The starting design is a nanobody that sits against plastocyanin from Pyrinomonas (possibly one domain of it), using its framework as well as its CDR2 and CDR3 loops.

Target: MNFKLSLASLMLMVSMTAAAMPVQKAPRKKRRTLVANVAMTNFEFKPKELHVKAGTTVVWTDEEGTHQVTSDDGRSFSSPTLNPGQTFRHRFTKTGRYPYYCSFHGGKGGSGMSGVIIVER

Starting binder: QVQLQESGGGLVQPGGSLRLSCAASGDFSSSITVGWYRQAPGHQRELVAVKIVDYPPEYTESVKGRFTISRDNARKMVYLQMNSLKPEDTAVYYCNAVRMVYRGGRPLPDHYWGQGTQVTVSS

Modelled complex:
Amino acid sequence: MNFKLSLASLMLMVSMTAAAMPVQKAPRKKRRTLVANVAMTNFEFKPKELHVKAGTTVVWTDEEGTHQVTSDDGRSFSSPTLNPGQTFRHRFTKTGRYPYYCSFHGGKGGSGMSGVIIVER
Amino acid sequence: QVQLQESGGGLVQPGGSLRLSCAASGDFSSSITVGWYRQAPGHQRELVAVKIVDYPPEYTESVKGRFTISRDNARKMVYLQMNSLKPEDTAVYYCNAVRMVYRGGRPLPDHYWGQGTQVTVSS
């Protein structure tokens, strides 16, 4: 296969690209991981209802008492036992409604110490 | 398995007292948490009192100093002593027990609930 590579054709391509190279003034840097916080205190999750975008990491922080984070479905997320100063993290990648509770102070279906994470696009 | 049945509810005047009882059957002694919850019409079920093994009893703020939870493992009983009752204490009261069950080495909470007993505090 004979590549007809004339020097004139190469020089034409090089001279046009070199002289007219645009510089993107606003490189779109990738955003850091989105983080949202829930406090655990006074037998409550604060906020009780949290709206986040898909890809957000939610951080539960135990501020007072002994707590635990368990999704109502029992499979989406579940923390170990947490004491004051400890945290639990979960990244939400799929849109949807994720009700959850503290297994010590609440139960499924919004009983007692409970909350919901609403994950949006 | 644990089965729970509440009793002792009724009609009481403000300032009065009631003692709720919760009779358990089955493997009650392995329950790590016992508790009382209440639900008024139009509201979600809320925590009233809880006793976690090896921790002091805990109470929601509105009942502190008025209510006392206790547990008797030998008799398989949970109690809620309610003093200085107020109209806002009117609700169905539910007994709760929590066991940790292991599936594939993973501890999962297993919750047991009674059917509830009505407490009505008339003003």
């Amino acid at each position: 296969m004979n590549f007809k590579l004339s020097l004139a054709s190469l020089m034409l391509m090089v001279s046009m690209t070199a002289a007219a190279m645009p510089v993107q003034k606003a490189p779109r840097k990738k955003r850091r991981t989105l983080v949202a916080n829930v406090a655990m205190t006074n037998f409550e999750f604060k906020p009780k209802e949290l709206h986040v975008k898909a890809g957000t990491t939610v951080v539960w922080t135990d501020e007072e008492g002994t707590h635990q984070v368990t999704s109502d479905d029992g499979r989406s997320f579940s923390s170990p036992t947490l004491n004051p100063g400890q945290t639990f993290r979960h990244r939400f990648t799929k849109t949807g409604r994720y009700p959850y509770y503290c297994s010590f102070h609440g139960g499924k279906g919004g009983s007692g110490m409970s909350g919901v994470i609403i994950v949006e696009r | 398995q644990v089965q729970l049945q509440e009793s002792g509810g009724g009609l009481v005047q403000p300032g009065g007292s009631l003692r709720l009882s919760c009779a358990a059957s089955g493997d009650f002694s392995s329950s790590i948490t016992v508790g009382w919850y209440r639900q008024a019409p139009g509201h979600q079920r809320e925590l009233v009192a809880v006793k976690i093994v090896d921790y002091p009893p805990e109470y929601t703020e509105s009942v502190k100093g008025r209510f006392t939870i206790s547990r008797d493992n030998a008799r398989k009983m949970v109690y809620l002593q309610m003093n200085s009752l107020k109209p806002e204490d009117t609700a169905v009261y539910y007994c709760n027990a929590v066991r940790m069950v292991y599936r594939g080495g993973r501890p999962l909470p297993d919750h047991y609930w009674g059917q509830g007993t009505q407490v009505t505090v008339s003003s």

Every structure and binding outcome here comes from computation, not experiment. Numbering is sequential along each chain.

The binder's Tyr37, Leu47, Ile52 and Glu58 gather around a target patch of Phe43, Phe104 and His105. Its Arg45 and Trp113 meet target Ser111, while Pro109 and His111 rest on target Ser103 and Tyr101, respectively. Each design is made from, and compared with, the best so far: the parent sequence.

Isoleucine in place of Val50, with threonine in place of Pro109, appears to impair predicted binding severely. In the parent, Val50 grazes target Phe104 and His105, and Pro109 lies against target Ser103. The variant cannot be placed confidently, and neither edit can be singled out.

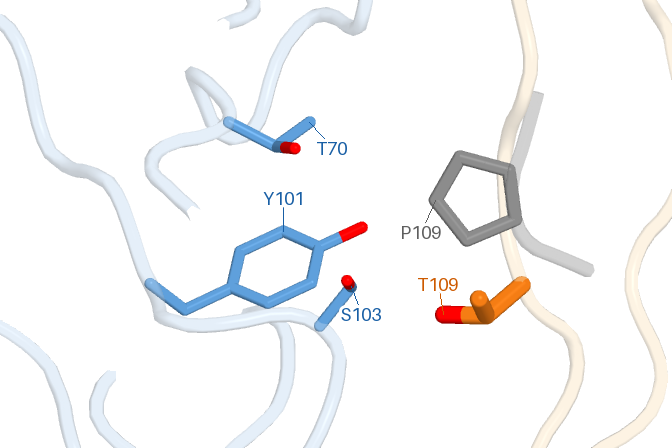
Threonine (orange) in place of Pro109 (gray), with target Thr70, Tyr101 and Ser103 (blue). These views use one predicted model apiece and draw its polar contacts as dashes; the discussion ignores those that don't recur across predictions.

Per the model, histidine in place of Val50 probably lowers affinity sharply. Again no reliable pose emerges, but now one CDR2 edit is responsible. The space beside target Phe104 and His105 may be too tight for a polar ring.

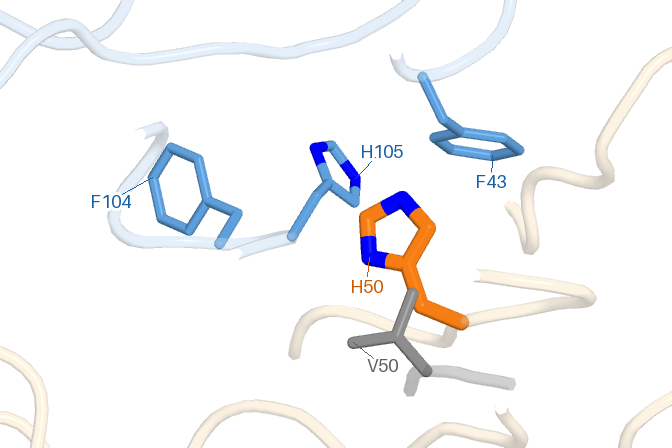
Histidine in place of Val50, with target Phe43, Phe104 and His105.

In this binder, phenylalanine in place of His111 reduces predicted binding. The new CDR3 ring keeps target Tyr101 and adds Ser103, Gly106 and Gly107, but binder Trp113 leaves target Ser111. More local contact need not make a better interface.

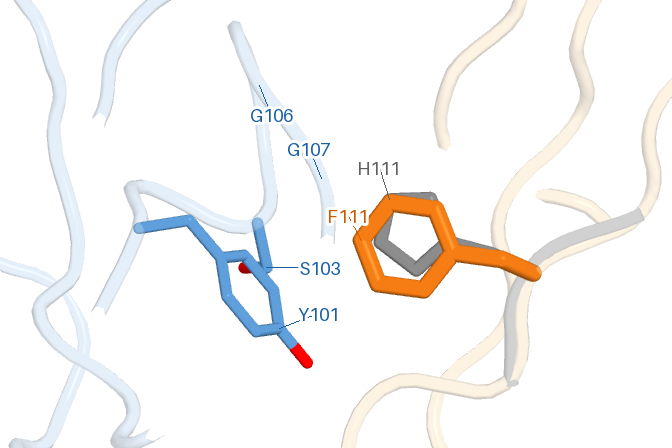
Phenylalanine in place of His111, with target Tyr101, Ser103, Gly106 and Gly107.

Our calculations indicate that serine in place of Thr33, with leucine in place of Arg106, is roughly neutral toward complex formation. Ser33 and its CDR1 neighbor Ile32 settle onto target Phe104, while position 106 stays peripheral. Binder Tyr37 loses its hydrogen bonds to the target backbone, perhaps offsetting the gains. Neither edit is kept.

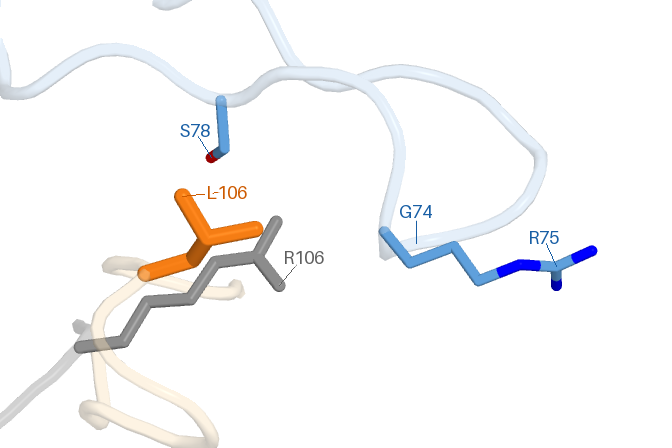
Leucine in place of Arg106, old binder overlaid on the new pose, with target Gly74, Arg75 and Ser78.

Methionine in place of Glu58 appears to impair modelled binding greatly. This CDR2 glutamate lies against target Phe43 and hydrogen-bonds to target His105. Methionine is a poor hydrogen-bond partner, which may explain why no dependable pose is found.

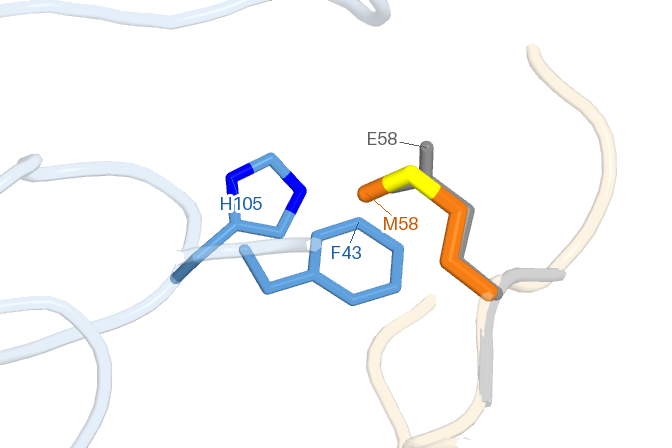
Methionine in place of Glu58, overlaid on the parent's pose, with target Phe43 and His105.

Per the model, lysine in place of Glu58, with phenylalanine in place of Tyr59, probably lowers affinity steeply. The pose is uncertain. Tyr59 only brushes target Phe43, so suspicion falls on the charge reversal beside target His105, though this design does not isolate it.

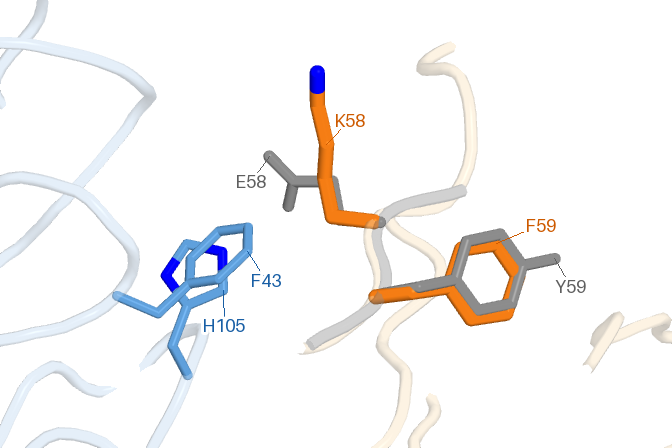
Lysine and phenylalanine in place of Glu58 and Tyr59, overlaid on the parent's pose, with target Phe43 and His105.

Asparagine in place of Val50, with serine in place of Pro109, reduces this binder's predicted binding. Polar groups replace nonpolar ones near target Ser103, Phe104 and His105, where they may be costly to bury. Without a trustworthy pose, that remains conjecture.

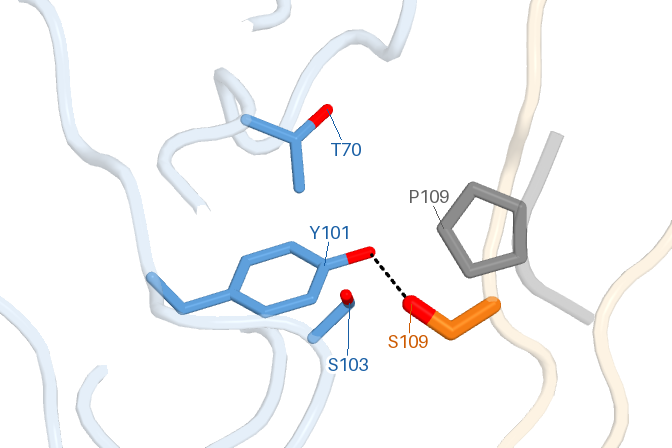
Serine in place of Pro109, with target Thr70, Tyr101 and Ser103.

Our calculations indicate that phenylalanine in place of both Tyr55 and Tyr59 leaves complex formation about the same. These CDR2 rings skim target Thr66 and Phe43, respectively, before and after, so their hydroxyls seem to matter little in this pose. The parent sequence stands.

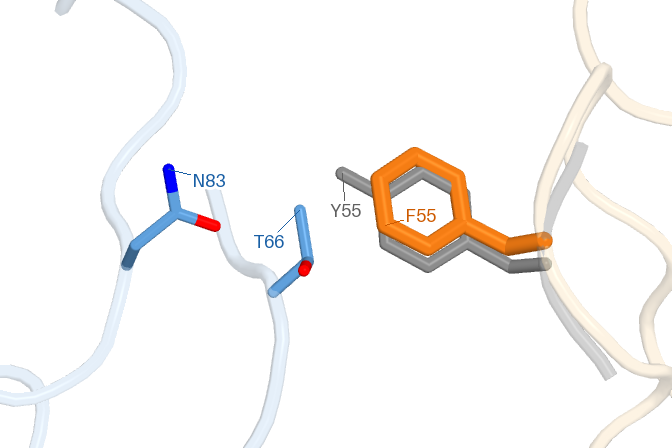
Phenylalanine in place of Tyr55, with target Thr66 and Asn83.

Isoleucine in place of Val98 appears to impair predicted binding badly. This CDR3 valine scarcely reaches target Ser103, and the variant has no reliable placement. The contacts do not explain why one extra carbon costs so much.

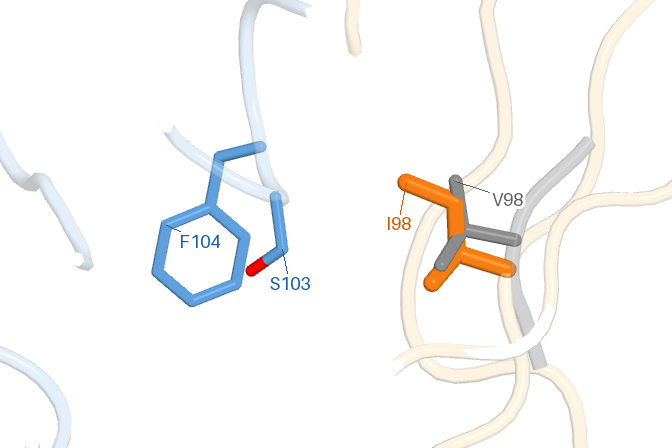
Isoleucine in place of Val98, with target Ser103 and Phe104.

Per the model, isoleucine in place of Ser31, with alanine in place of Thr33, probably boosts affinity. Before and after, position 31 makes no lasting target contact and position 33 just grazes target Phe104. The benefit looks indirect: binder Ile32, Val50 and Ile52 now rest on target Phe104, His105 and Thr66, respectively, although some packing on target Ser111 and Gly112 is lost. Both CDR1 edits enter the parent sequence.

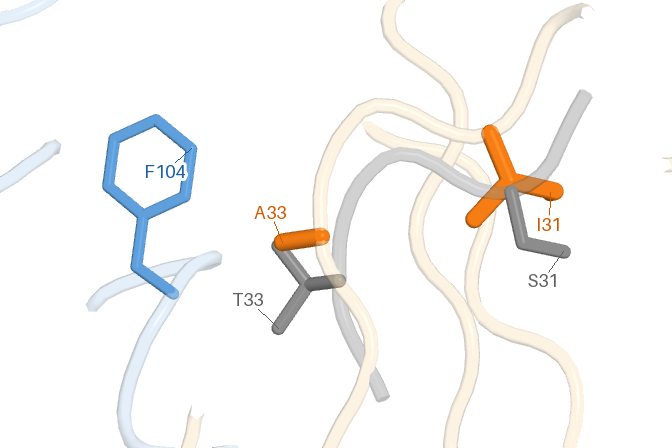
Isoleucine and alanine in place of Ser31 and Thr33, with target Phe104.

In this binder, leucine in place of Glu58 greatly reduces predicted binding. Leucine still lies against target Phe43 but cannot hydrogen-bond to target His105, which binder Tyr37 also releases. Contacts gained elsewhere do not compensate, suggesting that glutamate's carboxylate is what counts.

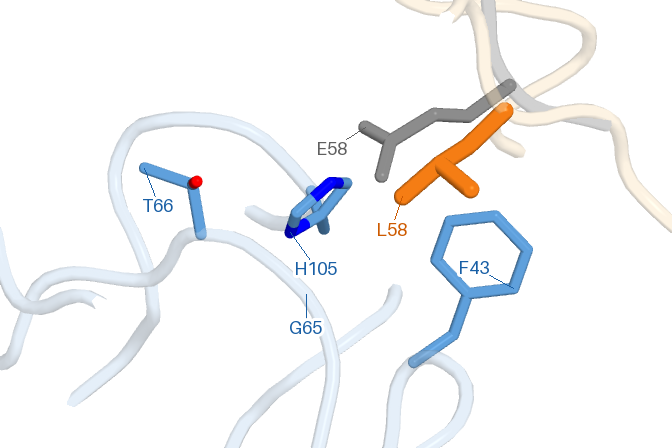
Leucine in place of Glu58, with target Phe43, Gly65, Thr66 and His105.

Our calculations indicate that lysine in place of Tyr55 favors complex formation. In the current parent, the tyrosine leans on target Thr66 and hydrogen-bonds to target Asn83. Lysine keeps the bond, and binder Ala33 closes onto target Phe104. A flexible donor may let the binder seat better. The edit is carried forward.

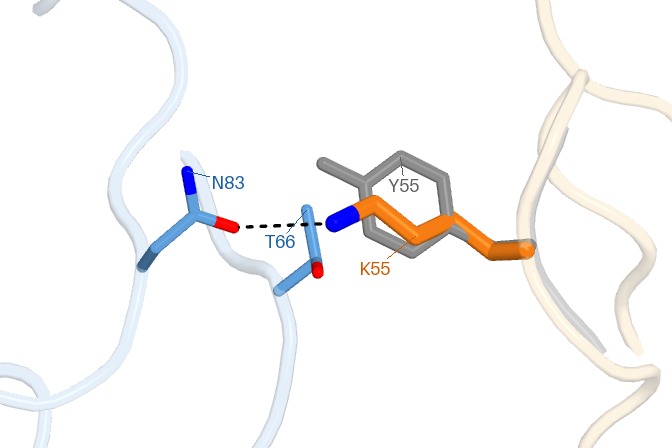
Lysine in place of Tyr55, with target Thr66 and Asn83.

Glycine in place of Arg106 appears to impair modelled binding. The arginine now hydrogen-bonds to the backbone of target Arg75, whereas glycine makes no stable contact and may loosen CDR3. Binder Tyr37 also loses its bond to target His105.

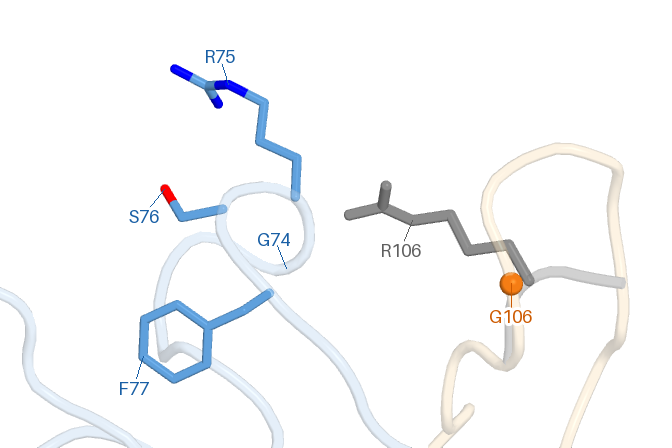
Glycine in place of Arg106, with target Gly74, Arg75, Ser76 and Phe77.

Per the model, leucine in place of Pro107 probably boosts affinity. The position gives up target Ser79 but keeps its packing on target Pro80 and backbone bond to Ser78. It adds a backbone bond to target Gln68, perhaps because removing proline's ring lets CDR3 adjust. Binder Met100, Leu108 and Pro109 gain packing while Ala33 and Val98 lose some. Leucine joins the parent sequence.

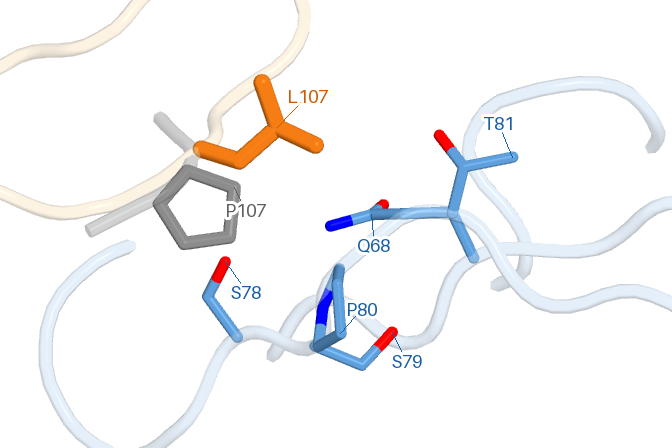
Leucine in place of Pro107, with target Gln68, Ser78, Ser79, Pro80 and Thr81.

In this binder, glutamate in place of Leu108 sharply reduces predicted binding. Leucine covers target Gly74, whereas glutamate only brushes it and Ser78, plausibly because a carboxylate prefers water. Binder Met100 also leaves target Ser103, and Leu107 loses its bond to target Gln68.

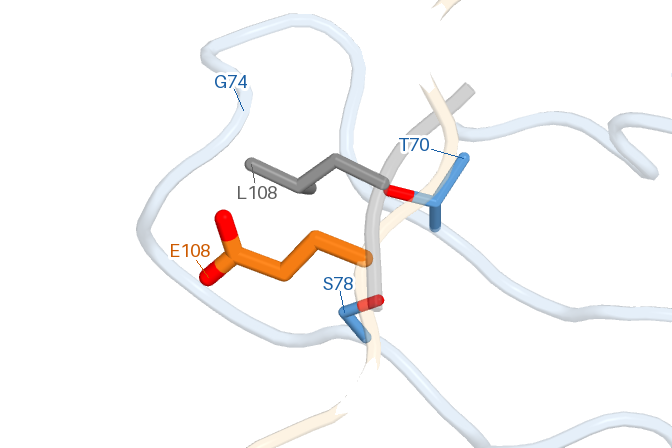
Glutamate in place of Leu108, with target Thr70, Gly74 and Ser78.

Our calculations indicate that asparagine in place of Met100, with valine in place of Pro109, disfavors complex formation. Methionine spans target Gln68, Ser103 and Phe104, while asparagine only hydrogen-bonds to Gln68. Proline covers target Thr70, Tyr101 and Ser103, while valine retains just Thr70. Binder Tyr37 loses its hydrogen bonds too. Thinner packing is a likely cause, and either edit could be responsible.

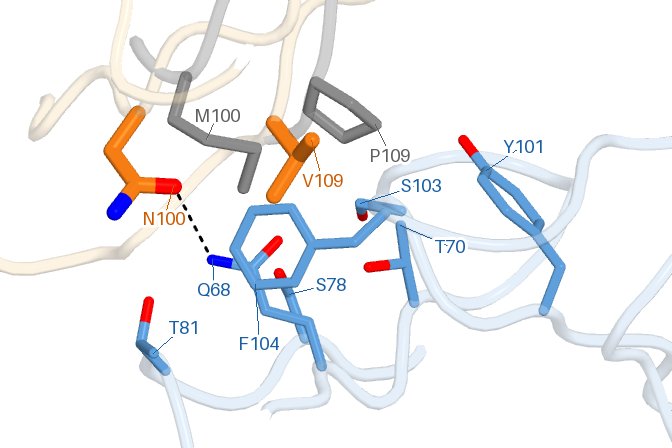
Asparagine and valine in place of Met100 and Pro109, with target residues including Gln68, Thr70, Tyr101, Ser103 and Phe104.

Glutamate in place of Arg106 appears to impair predicted binding. An acid might seem a natural partner for target Arg75, but the binder's arginine lies along that residue and donates a hydrogen bond to its backbone, which glutamate cannot do. Glutamate finds no lasting contact, and binder Met100 and Leu107 lose some of theirs.

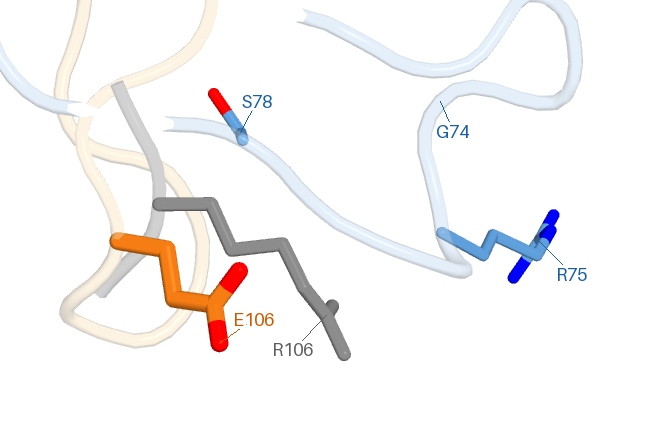
Glutamate in place of Arg106, with target Gly74, Arg75 and Ser78.

The best design carries Ile31, Ala33, Lys55 and Leu107. It is predicted to bind far better than the start, with a confidently modelled interface.

Final binder: QVQLQESGGGLVQPGGSLRLSCAASGDFSSIIAVGWYRQAPGHQRELVAVKIVDKPPEYTESVKGRFTISRDNARKMVYLQMNSLKPEDTAVYYCNAVRMVYRGGRLLPDHYWGQGTQVTVSS

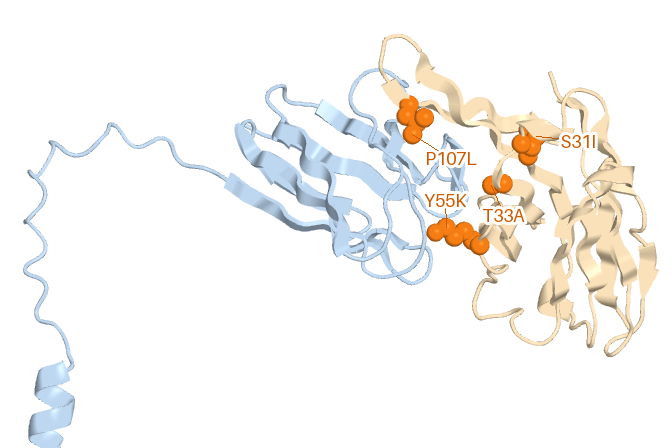
The final complex, target pale blue and binder pale orange, with the edited side chains as orange spheres.

The predictions favor a binder that surrounds target Phe43, Phe104 and His105 with nonpolar Ile32, Leu47, Val50 and Ile52, supported by hydrogen bonds from Tyr37 and especially Glu58. Binder Arg45 pairs backbone to backbone with target Gly112, and lysine at binder position 55 suits polar target Thr66 and Asn83. In CDR1, Ile31 and Ala33 are favored as a pair. CDR3 does best with nonpolar Met100, Leu107, Leu108 and Pro109, plus a long donor, Arg106, reaching the target backbone.

The predictions argue against replacing the binder's Glu58, enlarging Val50 or Val98, putting phenylalanine at 111, trimming Arg106 to glycine, or placing an acid at 106 or 108.